# Nanobody mutations against a bacterial DUF2185 domain-containing protein

Target, a bacterial DUF2185 domain-containing protein: MKIIEENKNKSAITTKYVVNNNSIIVSVFYDEDGDWQFFGKEEVSEEDAIVVSIQEMIDIDKSLVNLPDLKEGESAYRKNKESIWLIRK

Starting nanobody, numbered sequentially along the chain: EVQLVESGGGLVQAGGSLRLFCAASGFTFSNASMAWLRQAPGKRREWVALIFGSGKPLYAKSVKDRFTISRDNAKNTVSLQMNSLKPEDTAIYFCAKPKGVFYFGYDSWGQGTQVTVSS

Folding the sequences together gives this model.
Amino acid sequence: MKIIEENKNKSAITTKYVVNNNSIIVSVFYDEDGDWQFFGKEEVSEEDAIVVSIQEMIDIDKSLVNLPDLKEGESAYRKNKESIWLIRK
Amino acid sequence: EVQLVESGGGLVQAGGSLRLFCAASGFTFSNASMAWLRQAPGKRREWVALIFGSGKPLYAKSVKDRFTISRDNAKNTVSLQMNSLKPEDTAIYFCAKPKGVFYFGYDSWGQGTQVTVSS
């Protein structure tokens, strides 16, 4: 799945650091059930989790359109916003 | 062995309510996140709600304010109270155990319980 082909109204999980503090997204999970999770570099506790739509995530970080085609159960990571995404299974 | 057994599904008219239950065994329940997913006919399975070990819930936007996830750590159960049901809520509902706290990849789920909402 490419994120640009996903249902824009679909719910996903991210963190308050990404939404409120402009933390760069460095880890993206496309899980075995086709749901998305987006994390910055911060260590995350349960209190940090926020639900957003796919459209809201793309509006926050438009470089997400460069994500590779992810199969269910795959994740992608990068060091910074200028780095390429590397797939992890 | 992890076992998850869903119950409480049925046929209900639009606007009605149902409460689903999930009995869990084979792991340390109080520390684990637990989730409800659903699969409508011809559609992919979708996440509905998650409850952390702390008891903090998260909801998909489509069910927020209508559904309530809760847990009983003494009984190793997770429940989903579904209010103001709509025909689009018709699906098989699955209880699932995430692989980790924030990673929604699931290592276990039950056989599911059917919820049918008639108009």
């Amino acid at each position: 799945m490419k994120i640009i082909e996903e249902n824009k109204n679909k719910s996903a999980i991210t963190t308050k650091y990404v939404v409120n503090n402009n933390s760069i997204i460095v880890s993206v999970f496309y899980d075995e059930d086709g749901d998305w999770q987006f994390f910055g570099k911060e260590e995350v506790s349960e209190e940090d989790a926020i639900v957003v739509s796919i459209q809201e995530m793309i509006d926050i970080d438009k470089s997400l359109v460069n994500l590779p085609d992810l199969k269910e159960g795959e994740s992608a990571y990068r060091k910074n916003k200028e780095s390429i995404w590397l797939i992890r299974k | 062995e992890v076992q998850l057994v869903e119950s409480g599904g049925g046929l209900v008219q639009a606007g009605g309510s149902l409460r689903l239950f999930c009995a869990a065994s084979g792991f340390t329940f109080s520390n684990a996140s637990m989730a409800w997913l659903r699969q409508a006919p011809g559609k992919r399975r979708e996440w509905v709600a998650l409850i952390f070990g702390s008891g903090k819930p998260l909801y998909a936007k489509s069910v927020k304010d209508r559904f309530t996830i809760s847990r009983d750590n003494a009984k190793n159960t997770v429940s989903l109270q579904m209010n103001s049901l709509k025909p689009e809520d018709t699906a098989i509902y699955f209880c699932a155990k995430p692989k980790g706290v924030f990673y929604f990849g699931y290592d276990s789920w039950g056989q599911g319980t059917q919820v049918t909402v008639s108009s």

All complexes described here are computer models, and the binding outcomes drawn from them are predictions rather than measurements.

## Phe52 to Arg and Phe104 to Gln

With the starting nanobody as the template, mutating Phe52 to Arg in CDR2 and Phe104 to Gln in CDR3 sharply decreases predicted affinity. In the template, Phe52 rests against target Glu46 and Ala49, and Phe104 against target Ile13 and Gln37. The mutant cannot be placed reliably on the target. Exchanging both rings for polar groups probably costs packing, although their separate contributions are unknown. The template is kept.

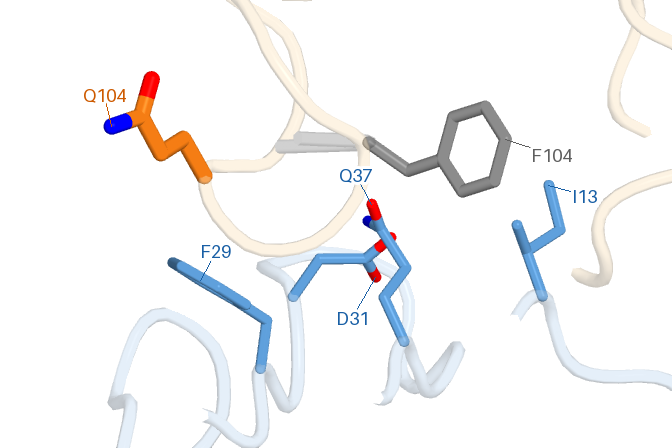
Phe104 to Gln, with the mutant overlaid on the template pose, showing the old side chain in gray, the new one in orange and target Ile13, Phe29, Asp31 and Gln37 in blue. These views use one predicted model apiece and draw its polar contacts as dashes; only those that persist from model to model count as bonds in the text.

## Tyr103 to Thr and Phe104 to Met

The CDR3 pair Tyr103 to Thr and Phe104 to Met is predicted to be neutral and is not adopted. Tyr103 lies against target Phe29 and makes a backbone hydrogen bond to target Gln37. Thr103 also hydrogen-bonds to Gln37, while Met104 trades the packing on target Ile13 and Gln37 for Phe29. The loop appears able to redistribute its contacts at little cost.

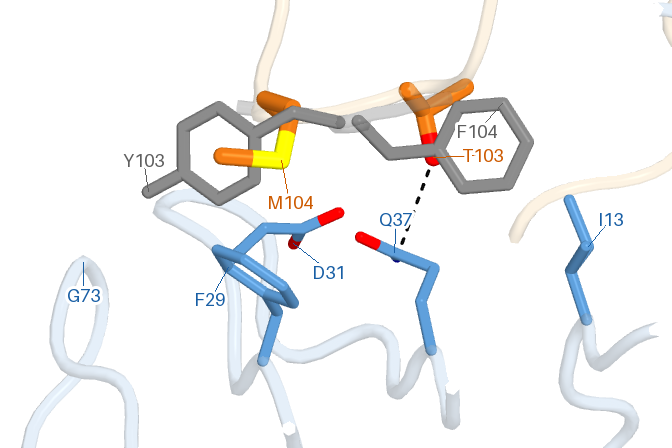
Tyr103 to Thr and Phe104 to Met, with target Ile13, Phe29 and Gln37.

## Phe52 to His and Tyr103 to His

The mutant carrying Phe52 to His and Tyr103 to His scores below the template and is set aside. His103 reproduces the contacts of the tyrosine. His52 stays against target Glu46 and hydrogen-bonds to it, but leaves target Ala49, and binder Ser54 and Lys56 lose their hydrogen bonds to Glu46. This suggests a disturbed CDR2 network, though neither mutation is tested alone.

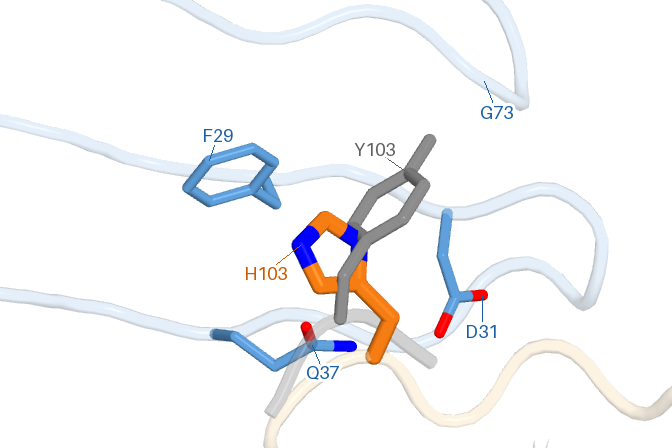
Tyr103 to His, with target Phe29, Asp31 and Gln37.

## Ser54 to Asn and Gly105 to Arg

On mutating Ser54 to Asn in CDR2 and Gly105 to Arg in CDR3, computed binding goes down steeply, so the template stands. Ser54 hydrogen-bonds to target Glu46, and Gly105 only grazes target Asp31 and Glu32. Although these acidic residues might seem to suit arginine, the mutant has no dependable binding orientation. Position 105 may need the small size or flexibility of glycine, or Asn54 may disrupt the bond to Glu46.

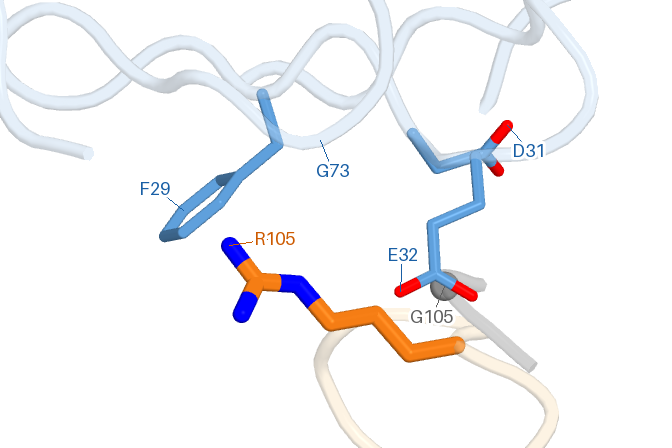
Gly105 to Arg, with target Phe29, Asp31 and Glu32.

## Gly53 to Thr and Ser54 to Tyr

Gly53 to Thr with Ser54 to Tyr, both in CDR2, is predicted to be deleterious and is not retained. Position 53 is in marginal contact with target Glu46 before and after. Tyr54 merely brushes that glutamate, and the hydrogen bond made by the serine is gone. A short hydroxyl side chain is plausibly better placed to meet the carboxylate than a bulky phenol.

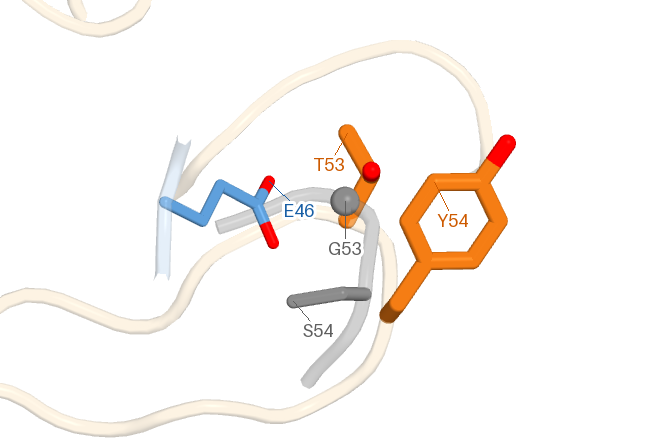
Gly53 to Thr and Ser54 to Tyr, with target Glu46.

## Phe104 to Leu

Phe104 to Leu leaves predicted affinity essentially unchanged, and the template remains. The leucine contacts target Phe29 in place of Ile13 and Gln37. One hydrophobic contact seems to compensate for another, indicating that position 104 does not require an aromatic ring.

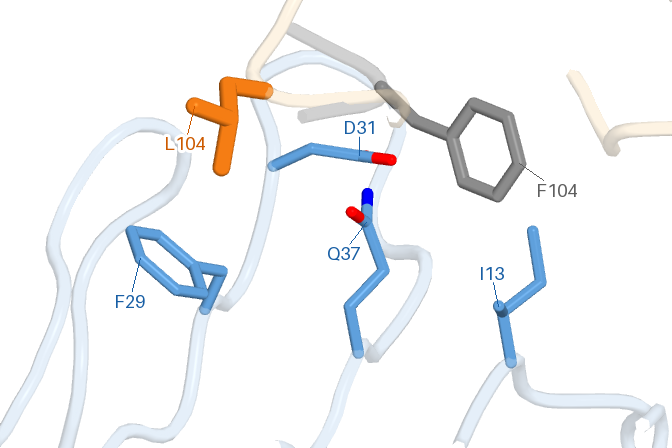
Phe104 to Leu, with target Ile13, Phe29, Asp31 and Gln37.

## Phe102 to Asp

With Phe102 to Asp in CDR3, the modelled interface deteriorates severely, and the mutation is discarded. Phe102 sits against target Phe39, Val44, Ser45 and Glu46 and forms a backbone hydrogen bond to target Gln37. The mutant yields no trustworthy complex. Aspartate would remove the nonpolar surface and bring a negative charge into a partly hydrophobic site beside Glu46, a likely source of the penalty.

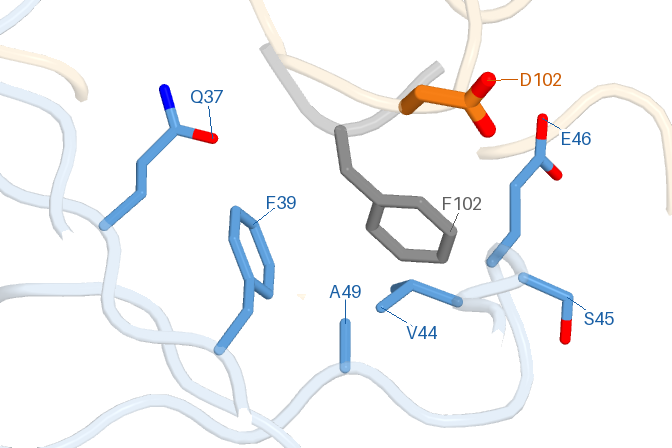
Phe102 to Asp, with target Gln37, Phe39, Val44, Ser45 and Glu46.

## Phe102 to Leu and Phe104 to Leu

The combination of Phe102 to Leu and Phe104 to Leu scores level with the template, which is kept. Leu102 retains target Phe39 and Val44 but not Ser45 or Glu46, and Leu104 retains only target Ile13. Binder positions 102 and 103 lose their backbone hydrogen bonds to target Gln37. The preserved hydrophobic packing may be why these losses are tolerated.

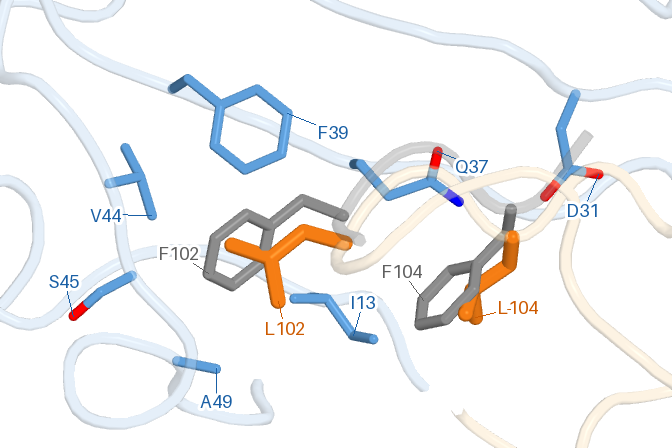
Phe102 to Leu and Phe104 to Leu, with target Ile13, Gln37, Phe39 and Val44.

## Tyr103 to Phe and Phe104 to Arg

After Tyr103 to Phe and Phe104 to Arg, computed binding holds about steady, and neither is carried forward. The two positions exchange partners: Phe103 moves from target Phe29 to Ile13, and Arg104 does the reverse. Neither keeps its contact with target Gln37. Arginine can lie flat on an aromatic ring, which may explain its acceptance beside Phe29.

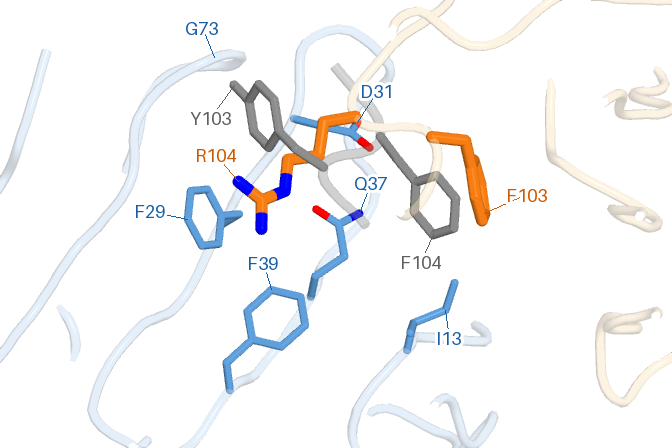
Tyr103 to Phe and Phe104 to Arg, with target Ile13, Phe29 and Gln37.

## Phe102 to Leu

Phe102 to Leu alone is predicted to be neutral, leaving the template as it is. Leucine again holds target Phe39 and Val44 while releasing Ser45 and Glu46, and the backbone hydrogen bonds from binder positions 102 and 103 to target Gln37 disappear. Set against the aspartate mutant, this implies that hydrophobicity matters more here than aromaticity.

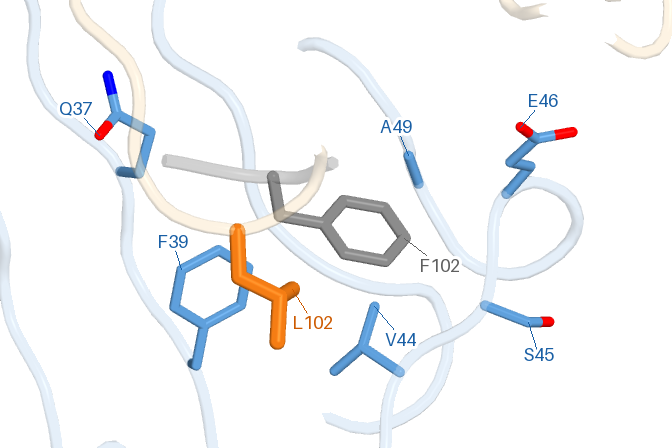
Phe102 to Leu, with target Gln37, Phe39, Val44, Ser45 and Glu46.

## Gly53 to Pro and Tyr103 to Arg

With Gly53 to Pro and Tyr103 to Arg, predicted affinity increases, and this mutant becomes the template. Pro53, like the glycine, scarcely reaches target Glu46. Arg103 gives up the contact with target Phe29 and the backbone bond to Gln37, which it now only skims, while binder Phe104 gains packing against target Asp35. These contacts do not readily explain the gain. Proline may stiffen CDR2, and arginine may complement the acidic surface, but their effects are not separated.

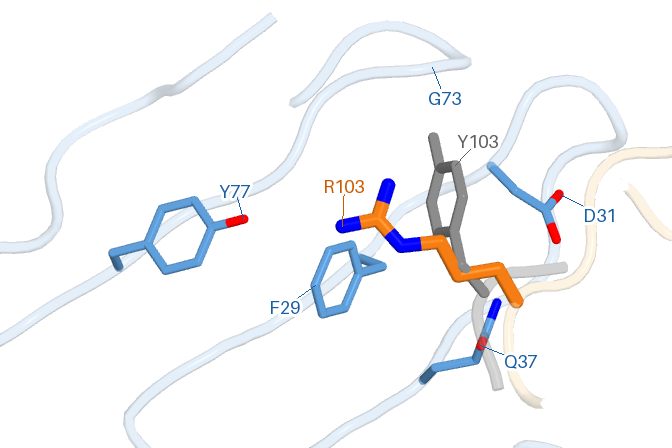
Tyr103 to Arg, with target Phe29, Asp31 and Gln37.

## Val101 to Arg

Val101 to Arg in CDR3 makes no appreciable difference to computed binding and is not adopted. Valine has little contact with target Glu46 in this template, whereas arginine lies against it and forms a salt bridge. The cost of desolvating the charges and ordering a long side chain may cancel the attraction.

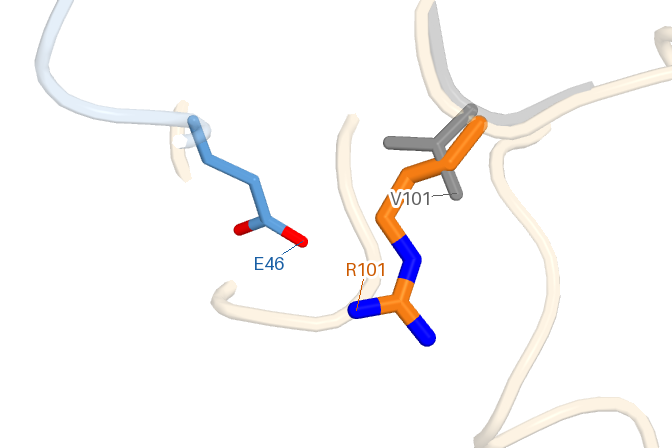
Val101 to Arg, with target Glu46.

## Pro98 to Leu and Phe104 to Leu

When Pro98 to Leu and Phe104 to Leu are introduced in CDR3, the modelled interface improves, and both join the template. Position 98 has no persistent target contact in either form. Leu104 keeps the packing against target Ile13 and Asp35 and adds packing and a backbone hydrogen bond to Gln37. Framework Lys61 also gains contact with target Val51. Since Phe104 to Leu is neutral in the starting nanobody, the benefit may involve a loop freed by removing Pro98, or the mutations already carried.

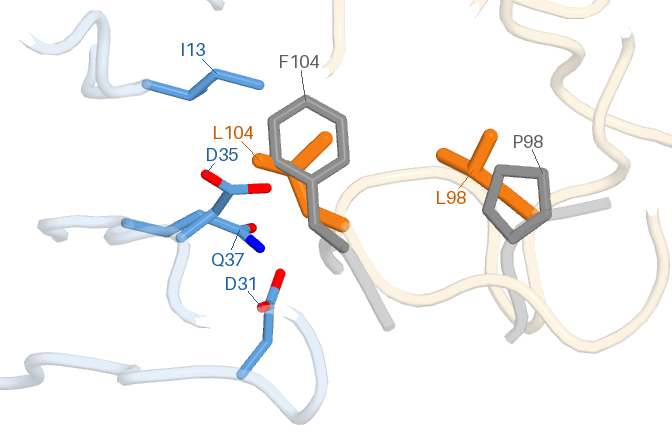
Pro98 to Leu and Phe104 to Leu, with target Ile13, Asp35 and Gln37.

## Phe102 to Leu alongside Leu98 and Leu104

Made in this background, Phe102 to Leu scores above the template and is carried forward. Here Phe102 rests only on target Ser45 and Glu46. Leucine keeps both, reaches target Val44 and restores the backbone hydrogen bond to Gln37, although binder Lys56 stops packing against target Glu47. The same mutation is neutral in the starting nanobody, so the smaller side chain probably suits the altered loop in particular.

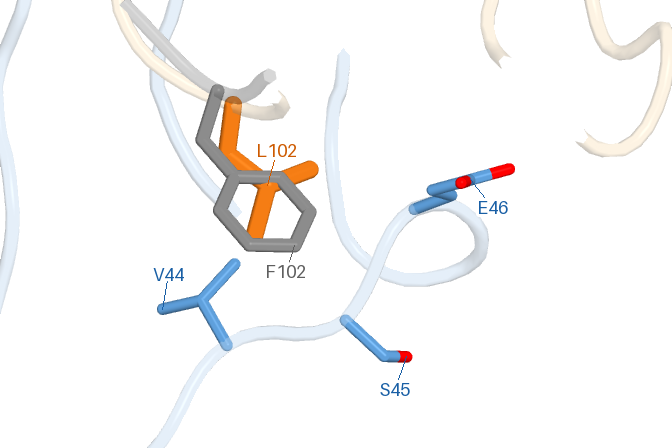
Phe102 to Leu, with target Val44, Ser45 and Glu46.

## Pro53 to Ser and Leu102 to Phe

With Pro53 to Ser and Leu102 to Phe, computed binding goes down, and the template is retained. Ser53 turns a faint contact with target Glu46 into a hydrogen bond, and binder Lys56 regains packing on target Glu47. Phe102 stays on target Val44 and Ser45 but loses Glu46 and the backbone bond to Gln37. Reversing the preceding gain could account for the decline, so the effect of Ser53 is unresolved.

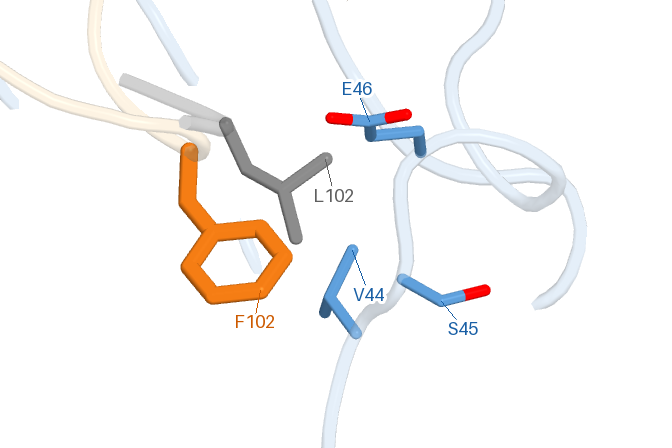
Leu102 to Phe, with target Val44, Ser45 and Glu46.

## Arg103 to Tyr and Gly105 to Pro

Arg103 to Tyr together with Gly105 to Pro is predicted to be strongly deleterious and is rejected. In this template Arg103 lies against target Phe29. Tyr103 contacts both Phe29 and Phe39, and Pro105 meets target Glu32, where glycine only grazes Asp31. However, binder Lys99 loses its salt bridge to Glu32, and Leu102 and Leu104 lose their backbone bonds to target Gln37. The added packing apparently cannot repay a distorted loop.

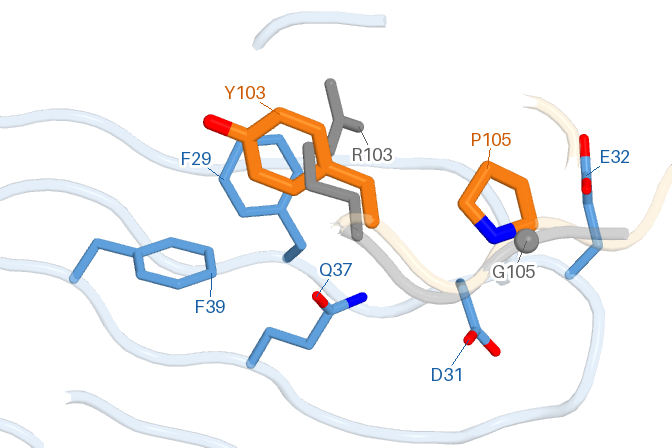
Arg103 to Tyr and Gly105 to Pro, with target Phe29, Glu32, Gln37 and Phe39.

## Ser54 to Tyr and Arg103 to Leu

The mutant with Ser54 to Tyr and Arg103 to Leu scores far below the template and is dropped. Tyr54 leans on target Glu46 and keeps the backbone hydrogen bond, but loses the one from the serine side chain. Leu103 leaves target Phe29 and hardly reaches Gln37. Binder Val101 also comes away from Glu46, and Leu102 loses its backbone bond to Gln37. Both loops are affected, so either mutation may contribute.

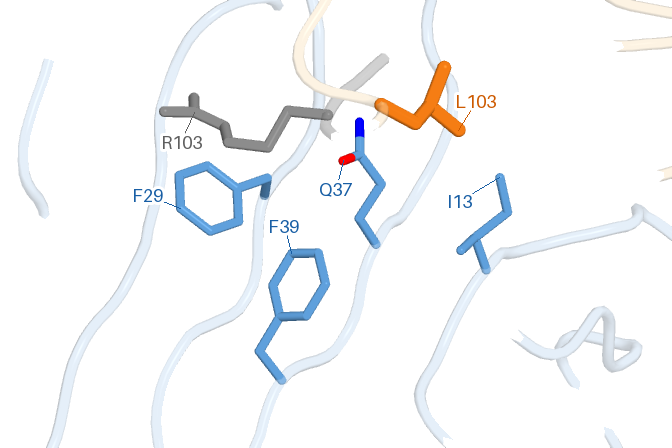
Arg103 to Leu, with target Ile13, Phe29, Gln37 and Phe39.

## Arg103 to Tyr and Leu104 to Arg

Following Arg103 to Tyr and Leu104 to Arg, predicted affinity decreases greatly, and the template stands. Tyr103 shifts from target Phe29 to Gln37. Arg104 takes over Phe29, abandoning target Ile13, Asp35 and Gln37, backbone bond included. Binder Leu102 loses its own bond to Gln37 and its packing on target Ser45 and Glu46. Arg104 is tolerated beside Phe103 in the starting background, so the remodelled loop seems more dependent on its particular arrangement.

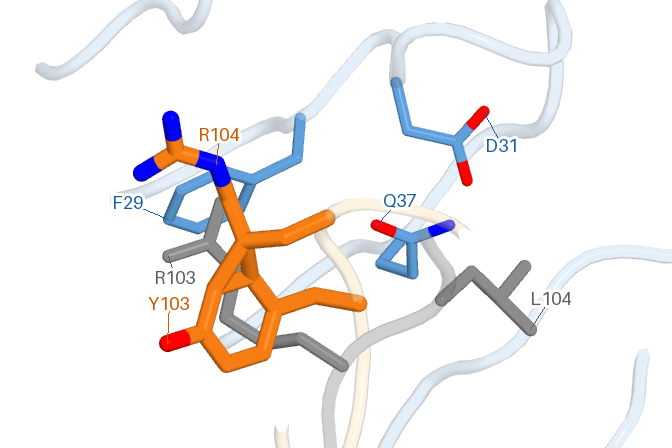
Arg103 to Tyr and Leu104 to Arg, with the template overlaid on the mutant pose beside target Phe29, Asp31 and Gln37.

## Lys56 to His and Leu102 to Lys

With Lys56 to His in CDR2 and Leu102 to Lys in CDR3, the modelled interface deteriorates drastically, and neither is kept. Lys56 hydrogen-bonds to the target backbone at Glu46, Glu47 and Ala49, whereas the shorter histidine only brushes the two glutamates. Lys102 makes no lasting contact, forfeiting target Gln37, Val44, Ser45 and Glu46. Each loop probably loses an anchor.

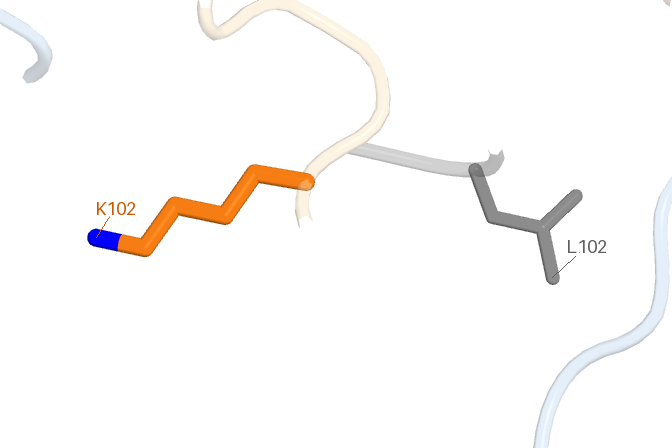
Leu102 to Lys, with the template overlaid on the mutant pose and no target residue near enough to be drawn.

## The final design

The best design carries Gly53 to Pro, Pro98 to Leu, Phe102 to Leu, Tyr103 to Arg and Phe104 to Leu. Its interface is modelled with confidence, and its predicted binding is far above that of the starting nanobody.

Final sequence: EVQLVESGGGLVQAGGSLRLFCAASGFTFSNASMAWLRQAPGKRREWVALIFPSGKPLYAKSVKDRFTISRDNAKNTVSLQMNSLKPEDTAIYFCAKLKGVLRLGYDSWGQGTQVTVSS

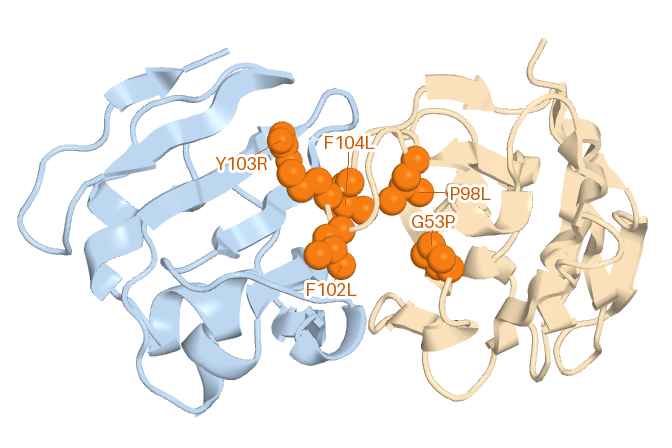
The whole final complex, with the target in pale blue, the binder in pale orange and the side chains that differ from the start as orange spheres.

## What this target wants from a binder

The predictions favor a CDR3 that combines hydrophobic packing with backbone hydrogen bonds to target Gln37. Leucines at 102 and 104 supply both, the first against target Val44, Ser45 and Glu46, the second against Ile13 and Asp35. Their advantage appears only in a background containing Pro53, Leu98 and Arg103, the last resting on target Phe29. Nearby, binder Lys99 pairs with target Glu32, while Val101 and Tyr106 lie against target Glu46 and Asp33, respectively.

In CDR2, the models favor Phe52 against target Glu46 and Ala49, a small hydrogen-bonding serine at 54, and a lysine at 56 long enough to reach the target backbone. Binder Trp47 and Leu58 cover target Ile13 and Val51, and framework Arg44, Arg45 and Lys61 form salt bridges with target Glu72, Asp33 and Glu56, respectively, although none of these binder positions is tested by mutation.

The predictions argue against a charged residue at 102. They also disfavor replacing Phe52, Ser54, Lys56 or Gly105, or Arg103 in the final loop, though that evidence comes from paired mutations. Extra polar contacts to target Glu46 bring no evident benefit, and in the final loop added packing is not favored at the expense of the backbone bonds to target Gln37.